How can a nanobody grip a helical surface where greasy side chains lie among polar and charged ones? That is the problem posed by this site on a GNAT family N-acetyltransferase from the Bacteroidota/Chlorobiota group. All structures and effects on binding here are computed, not measured, and reflect how a structure prediction judges the interface.

Target: MTIRQATVADYDRIAQLFRNTILNVNIRHYSPEQVKVWSERVKDTPRWLRKITDQYFLLVEDGDELQGMGSITPDGYLDMMYVSHLHQGKGIARMLVEKLEAFARKREVSLIRVDVSLTARPFFERMGFRIVRPQKVEMDGLIFDNFVMEKQL

Starting nanobody: EVQLVESGGGTVQPGGSLRLSCEVSGTISRIDFMGWDRQAPGKQRELVATIADDGTKIYADSVKGRFAISRDKDKNTVYLEMNNLKPEDTAVYYCDVYARLPGSTKGTPSWGQGTQVTVSS

Predicted structure:
């Protein structure tokens, strides 16, 4: 199992992980229609290529298998955190968060911000993030409940 | 300070071919990726093809096998060869580029004015 920074050549595998995690994990807390709409957000290819290019974007791999991904902007917005439904419970998400926090500390960022799904909330609480407020996000006419969370470094 | 000059659009019969080009100029330290989006009447803008600095090419499923993107790095020009055109390819095609200015660690998106491609009998 290895961790490396993503490149644009990884886009197709990143998109597949994003879709599969939402459809198979986030379905625990969101409706089938919600997870379909959410999973299709990766179709905005230029936006995703900008995320890969501009953020500290990490991949966790074992051989050819992409098992997880996480990313943070240079100013401390933790944008992506997705772990394959086939590789849950292996500490992948914890390892990713710790690496993203280390990057933020090196850049002297004092606060990490994240928009956290209902599914991911317990994990982020265990990692020391606190809820700032609940929020509602609209995507393609559907309303998604999630949380704004922060961690002081 | 990035400028894009598009050319090559027009009207063709179904099954025909067109070649789009887009020359990028201005003070640029690096082009991270460049390519083409399109927007048909009443539809959302969608990716057609993009090419990254390392040569990686990405295509929309609807155009795979029919369209080919390429780049001339010496001229900062991107090309789209469109073959076996179908009426559903009718749209305004926009050149786009994600480029960095000297001294910048982040890219800036820029878009062309668009060129019309019409596929009709």
């Amino acid at each position: 199992m290895t961790i490396r920074q993503a490149t644009v050549a990884d886009y197709d595998r990143i998109a597949q992980l994003f879709r599969n995690t939402i459809l198979n994990v986030n379905i625990r807390h969101y409706s089938p229609e919600q997870v379909k709409v959410w999973s299709e957000r990766v179709k905005d290819t230029p936006r995703w290529l900008r995320k890969i290019t501009d953020q500290y974007f990490l991949l966790v791999e074992d051989g050819d298998e992409l098992q997880g991904m996480g990313s943070i902007t240079p100013d401390g917005y933790l944008d992506m955190m997705y772990v394959s439904h086939l590789h849950q419970g292996k500490g992948i998400a914890r390892m990713l968060v710790e690496k993203l926090e280390a990057f933020a500390r090196k850049r002297e960022v004092s606060l990490i911000r994240v928009d956290v799904s209902l599914t991911a909330r317990p994990f982020f609480e265990r990692m020391g993030f606190r809820i700032v407020r609940p929020q509602k996000v609209e995507m393609d006419g559907l309303i998604f409940d999630n949380f704004v969370m922060e961690k002081q470094l | 300070e990035v400028q894009l000059v598009e050319s090559g659009g027009g009207t063709v019969q179904p099954g025909g071919s067109l070649r789009l080009s887009c020359e990028v100029s201005g003070t640029i330290s690096r082009i991270d990726f460049m390519g083409w989006d399109r927007q048909a009447p009443g539809k959302q803008r969608e990716l057609v093809a993009t090419i990254a600095d390392d040569g990686t090419k990405i295509y929309a499923d609807s155009v795979k096998g029919r369209f080919a993107i390429s780049r001339d790095k010496d001229k900062n020009t991107v090309y789209l060869e469109m073959n076996n055109l179908k009426p559903e390819d009718t749209a305004v095609y926009y050149c786009d580029v994600y480029a960095r200015l000297p001294g910048s660690t982040k890219g800036t998106p820029s878009w062309g004015q668009g060129t019309q491609v019409t596929v009709s009998s």

Numbering runs sequentially along each chain, not by an antibody scheme. The starting nanobody is the first working design, and any design that improves on the working design replaces it.

Problem: What does the binder mutation Arg100→Leu do in CDR3?

Solution: It is predicted to be very harmful. Arg100 only grazes target Thr53, yet with leucine the binder cannot be placed reliably. So faint a contact does not explain the loss.

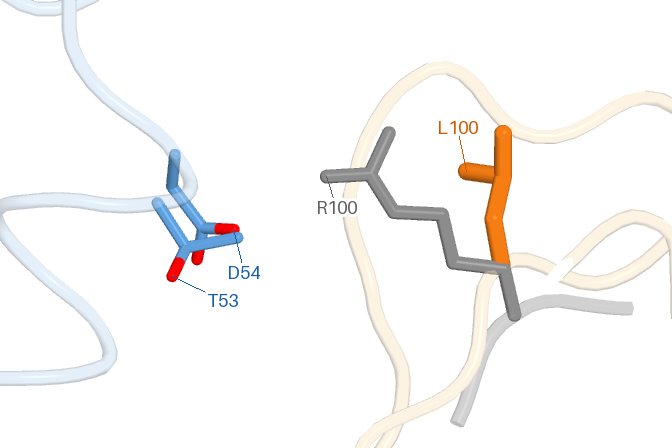
Arg100→Leu near target Thr53 and Asp54, with the old side chain gray, the new one orange and target residues blue. The close-ups each come from a single predicted structure, whose polar contacts are dashed; some don't hold up in repeat predictions, and the text doesn't count them.

Problem: How does Phe33→Tyr in CDR1 fare?

Solution: The calculation strongly disfavors it. Phe33 rests against target Leu49 and Arg50, while the tyrosine design has no dependable fit. The added hydroxyl may be too bulky or too polar for this spot.

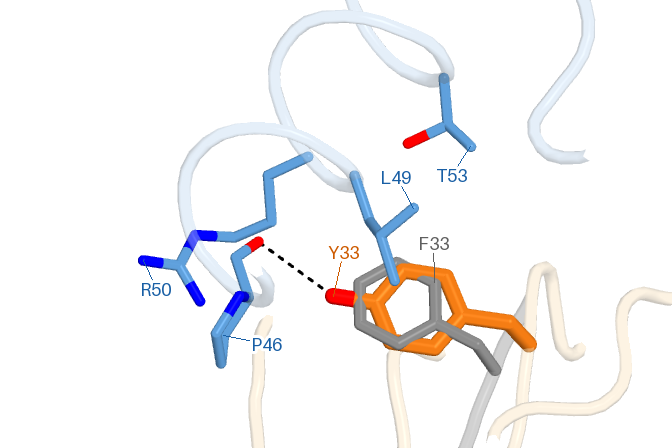
Phe33→Tyr with target Pro46, Leu49, Arg50 and Thr53.

Problem: What follows from Thr56→Arg in CDR2?

Solution: It is strongly disfavored. Thr56 lies against target Val8 and Ala9, and arginine leaves the binding geometry uncertain. A long, charged side chain plausibly suits these small nonpolar neighbors poorly.

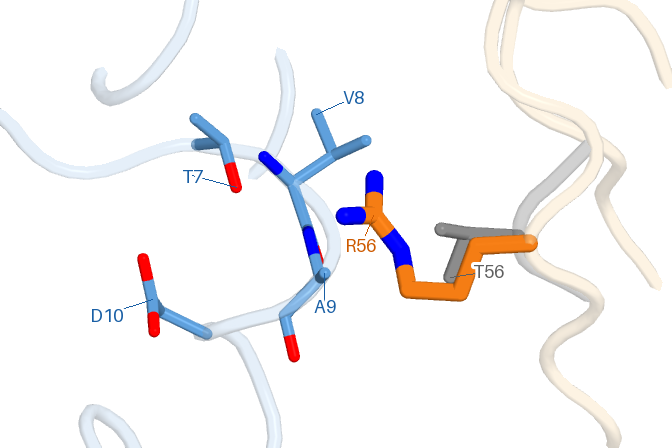
Thr56→Arg with target Thr7, Val8, Ala9 and Asp10.

Problem: What if Asp32→Tyr in CDR1 accompanies Thr56→Phe in CDR2?

Solution: The pair is predicted to be harmful. Originally Asp32 meets target Thr53, and Thr56 meets target Val8 and Ala9. No convincing complex emerges with the two rings, and either could be crowding the interface.

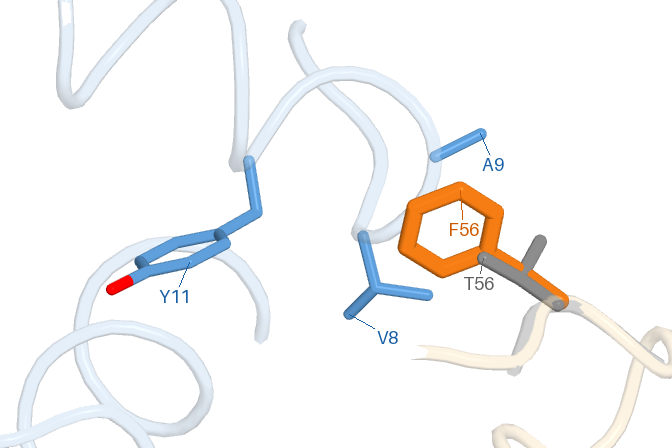
Thr56→Phe with target Val8, Ala9 and Tyr11.

Problem: What is the effect of Asp32→Leu in CDR1 with Asp54→Gly in CDR2?

Solution: It is predicted to be harmless but no better, so the working design stays. Leucine keeps aspartate's contact with target Thr53, and glycine gives up only binder Asp54's light touch on target Val8 and Ala9. Neither binder carboxylate seems essential.

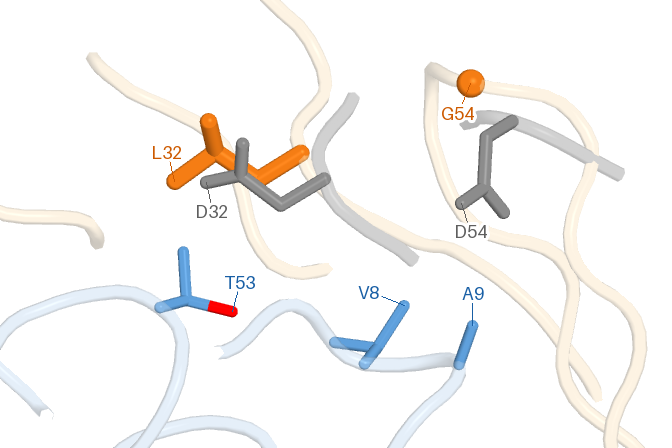
Binder Asp32→Leu and Asp54→Gly with target Val8, Ala9 and Thr53.

Problem: How does Thr56→Val in CDR2 fare alongside Tyr98→Asn and Gly107→Pro in CDR3?

Solution: The calculation heavily disfavors the trio and finds no clear placement. Tyr98 lies against target Arg50 and Asp54 and hydrogen-bonds to the latter, a reach that asparagine probably lacks. However, valine removes a hydroxyl beside target Val8 and Ala9, and proline stiffens the loop near target Asp54, so the blame cannot be assigned.

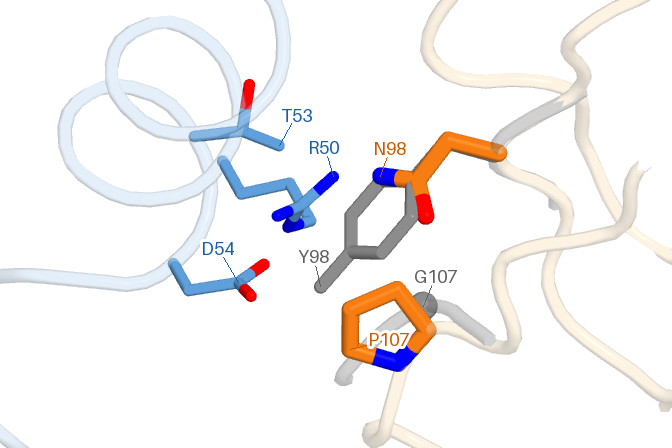
Tyr98→Asn and Gly107→Pro with target Arg50, Thr53 and Asp54.

Problem: What comes of Asp54→Asn and Ile58→Tyr in CDR2, plus Arg100→Ala in CDR3?

Solution: Together they are predicted to be very harmful. Ile58 sits against target Tyr11 and Leu49, while the other two residues merely brush the target. The new contacts are uncertain. Losing Arg100 is a reasonable suspect, given the leucine result there, but it is not isolated here.

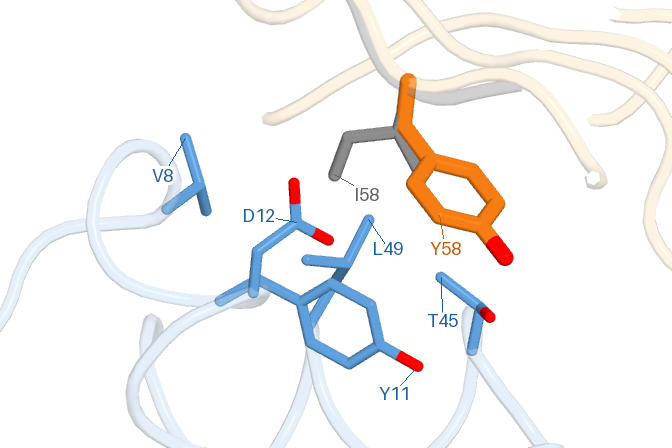
Ile58→Tyr with target Val8, Tyr11, Asp12, Thr45 and Leu49.

Problem: What does Tyr98→Gln in CDR3 do alone?

Solution: It is strongly disfavored, with no trustworthy placement. Glutamine can hydrogen-bond, but it probably cannot reproduce a flat ring that covers target Arg50 while presenting a hydroxyl to target Asp54.

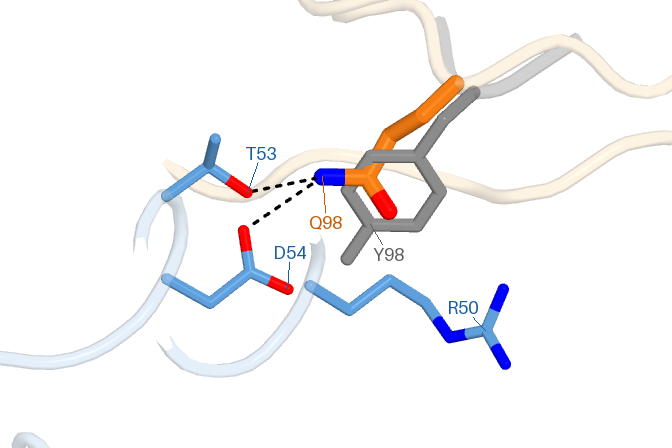
Tyr98→Gln with target Arg50, Thr53 and Asp54.

Problem: What happens when Asp32→Leu in CDR1 is paired with Lys106→Asn in CDR3?

Solution: The calculation sharply disfavors this design and cannot settle its position. Beforehand, Asp32 contacts target Thr53 and Lys106 skims target Asp54. Since Leu32 is tolerated in another pairing, suspicion falls on removing lysine's positive charge near that acid.

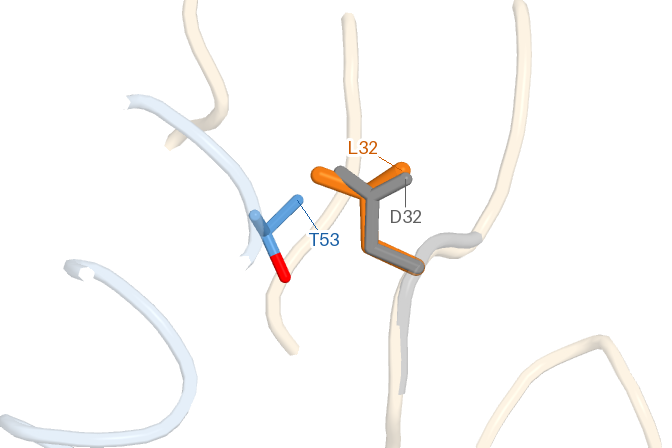
Asp32→Leu with target Thr53.

Problem: How is Ala52→Asp in CDR2 judged?

Solution: It is predicted to be very harmful. Alanine's methyl group nestles against target Val8, whereas the aspartate design finds no reliable fit. Pressing a larger, charged group against valine would likely strip away its water without supplying a polar partner.

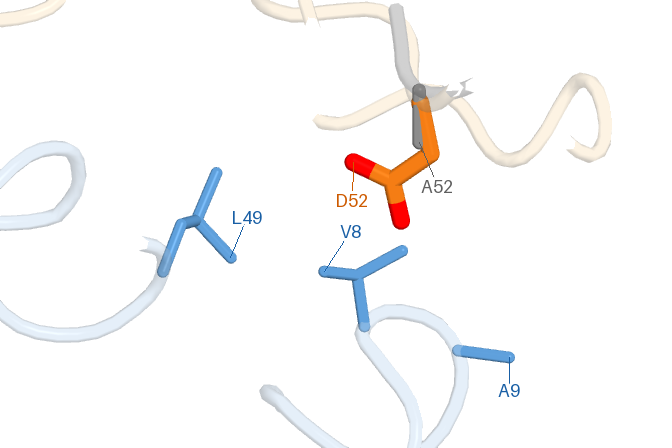
Ala52→Asp with target Val8, Ala9 and Leu49.

Problem: What do Thr56→Ser, Lys57→Met and Ile58→Tyr do together in CDR2?

Solution: The calculation strongly favors them, and all three enter the working design. Tyr58 keeps the contact with target Tyr11 and trades target Leu49 for Thr45. Ser56 sits more lightly than threonine, brushing target Thr7, Val8 and Ala9, and Met57 grazes the last two, where lysine has no steady contact.

Elsewhere, binder Phe33 gains target Thr53 as binder Asp32 loses it, binder Leu47 reaches target Leu49, and binder Asp61 nears the like-charged target Asp12. The whole interface seems to resettle, and no single mutation can take the credit. Tyr58 also appears in a disfavored design, so a combination's result is no verdict on each member.

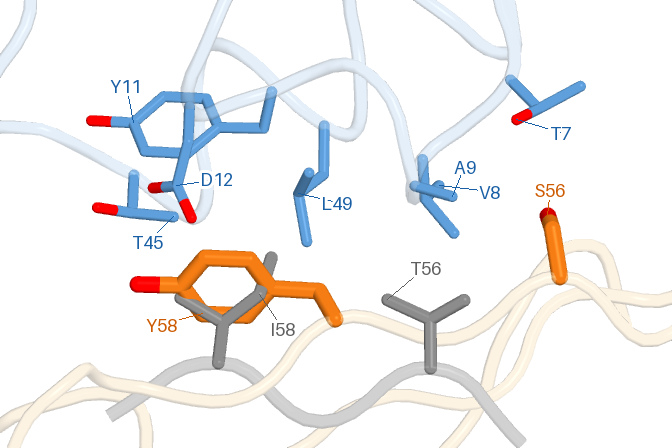
Ile58→Tyr and Thr56→Ser with target Thr7, Val8, Ala9, Tyr11, Thr45 and Leu49.

Problem: What results from Asp32→Arg in CDR1?

Solution: It is predicted to be helpful and is carried forward. In the working design, Asp32 sits near another negative charge, target Asp54. Arginine forms a salt bridge with that residue, leans on target Thr53 and hydrogen-bonds to its backbone. Turning repulsion into attraction probably underlies the gain.

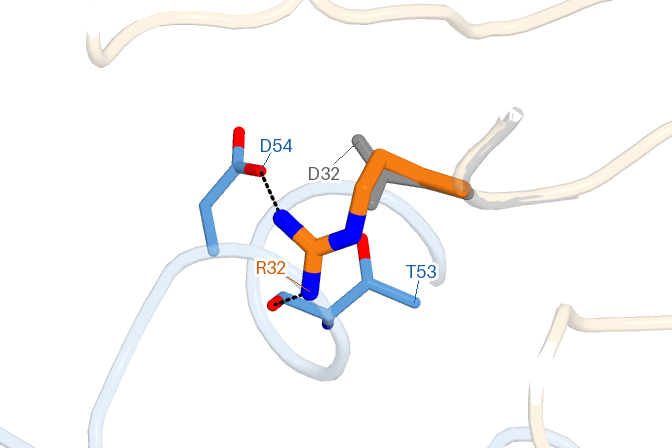
Asp32→Arg with target Thr53 and Asp54.

Problem: How do Arg32→Ile in CDR1 and Thr50→Asn in CDR2 fare?

Solution: They are strongly disfavored, and the complex becomes uncertain. Isoleucine's side chain can make neither the salt bridge to target Asp54 nor the hydrogen bond to target Thr53. Asparagine puts a polar amide where threonine meets target Leu49. Either change could be responsible.

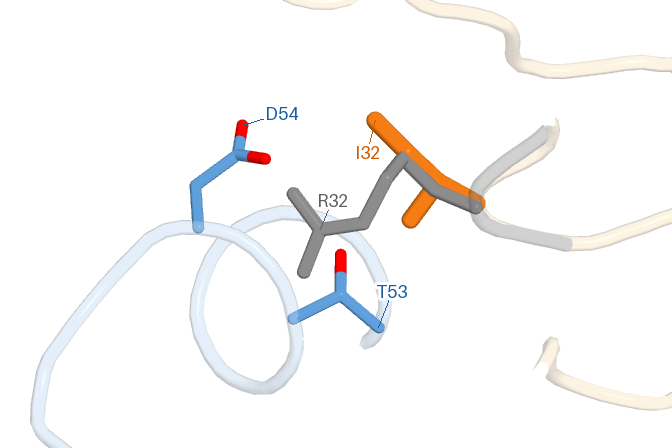
Arg32→Ile with target Thr53 and Asp54.

Problem: What about Phe33→Leu in CDR1 with Thr50→Val in CDR2?

Solution: The calculation favors the pair, and both join the working design. Leu33 retains the contacts with target Leu49, Arg50 and Thr53. Val50 still meets target Leu49, although binder Leu47 no longer does. These contacts do not explain the gain. Swapping threonine's hydroxyl for a methyl may suit the nonpolar neighbor, but neither mutation is tested alone.

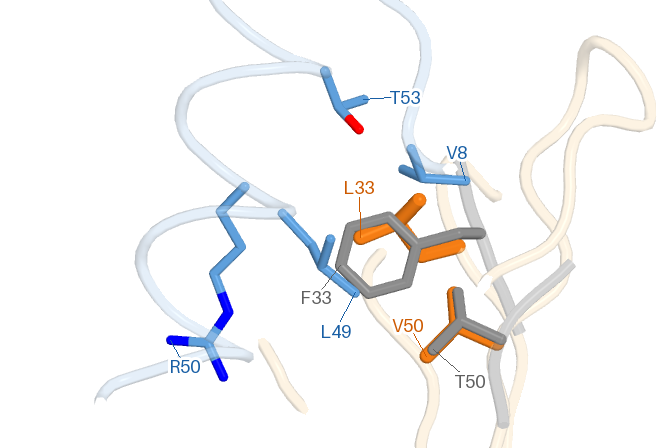
Phe33→Leu and Thr50→Val with target Val8, Leu49, Arg50 and Thr53.

Problem: What is the effect of Arg32→Gly and Leu33→Asn in CDR1, with Tyr98→Leu in CDR3?

Solution: The set is predicted to be very harmful and yields no credible placement. It removes the side chains that form the salt bridge and hydrogen bond to target Asp54, and it puts a polar group where leucine covers target Leu49. All three changes may contribute.

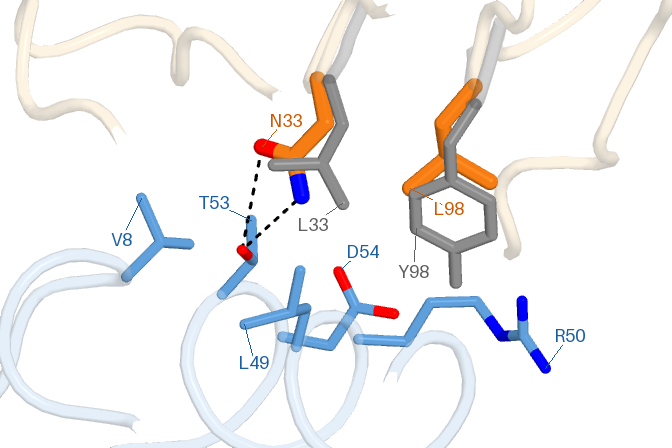
Leu33→Asn and Tyr98→Leu with target Val8, Leu49, Arg50, Thr53 and Asp54.

The best design overall carries Asp32→Arg, Phe33→Leu, Thr50→Val, Thr56→Ser, Lys57→Met and Ile58→Tyr. The calculation strongly favors it over the start and models its interface confidently.

Final nanobody: EVQLVESGGGTVQPGGSLRLSCEVSGTISRIRLMGWDRQAPGKQRELVAVIADDGSMYYADSVKGRFAISRDKDKNTVYLEMNNLKPEDTAVYYCDVYARLPGSTKGTPSWGQGTQVTVSS

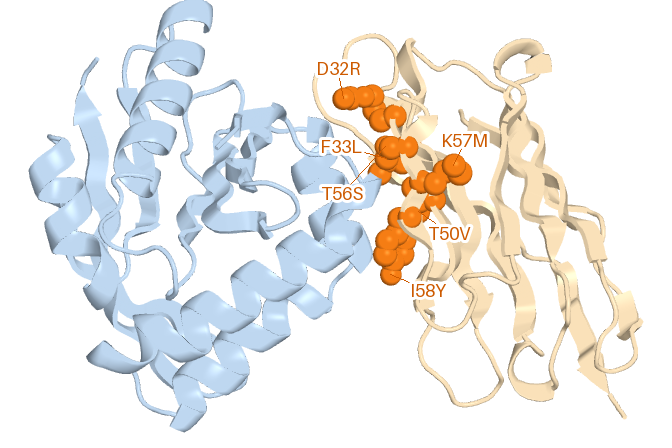
The final complex, with the target pale blue, the binder pale orange and side chains that differ from the start as orange spheres.

Around target Thr53 and Asp54, the predictions favor positive charge and hydrogen-bond donors: arginine at binder position 32 and tyrosine at 98, which also joins binder Pro109 against target Arg50. Over target Leu49 they favor nonpolar side chains, Leu33 and Val50 as a pair, with the binder's small Ala52 against target Val8.

Binder Tyr58, favored in company with Ser56 and Met57, spans target Tyr11, Thr45 and Leu49 in the final model, while Ser56 rests on target Thr7. The framework takes part too: Leu47 covers target Thr45 and Pro46, and Lys64 forms a salt bridge with target Asp12, although binder Asp61 remains near that acid.

In the binder, the predictions argue against aspartate at 52, arginine at 56, tyrosine at 33 and giving up the tyrosine at 98. They also favor keeping Arg100 and, less certainly, Lys106, however slight their contacts look.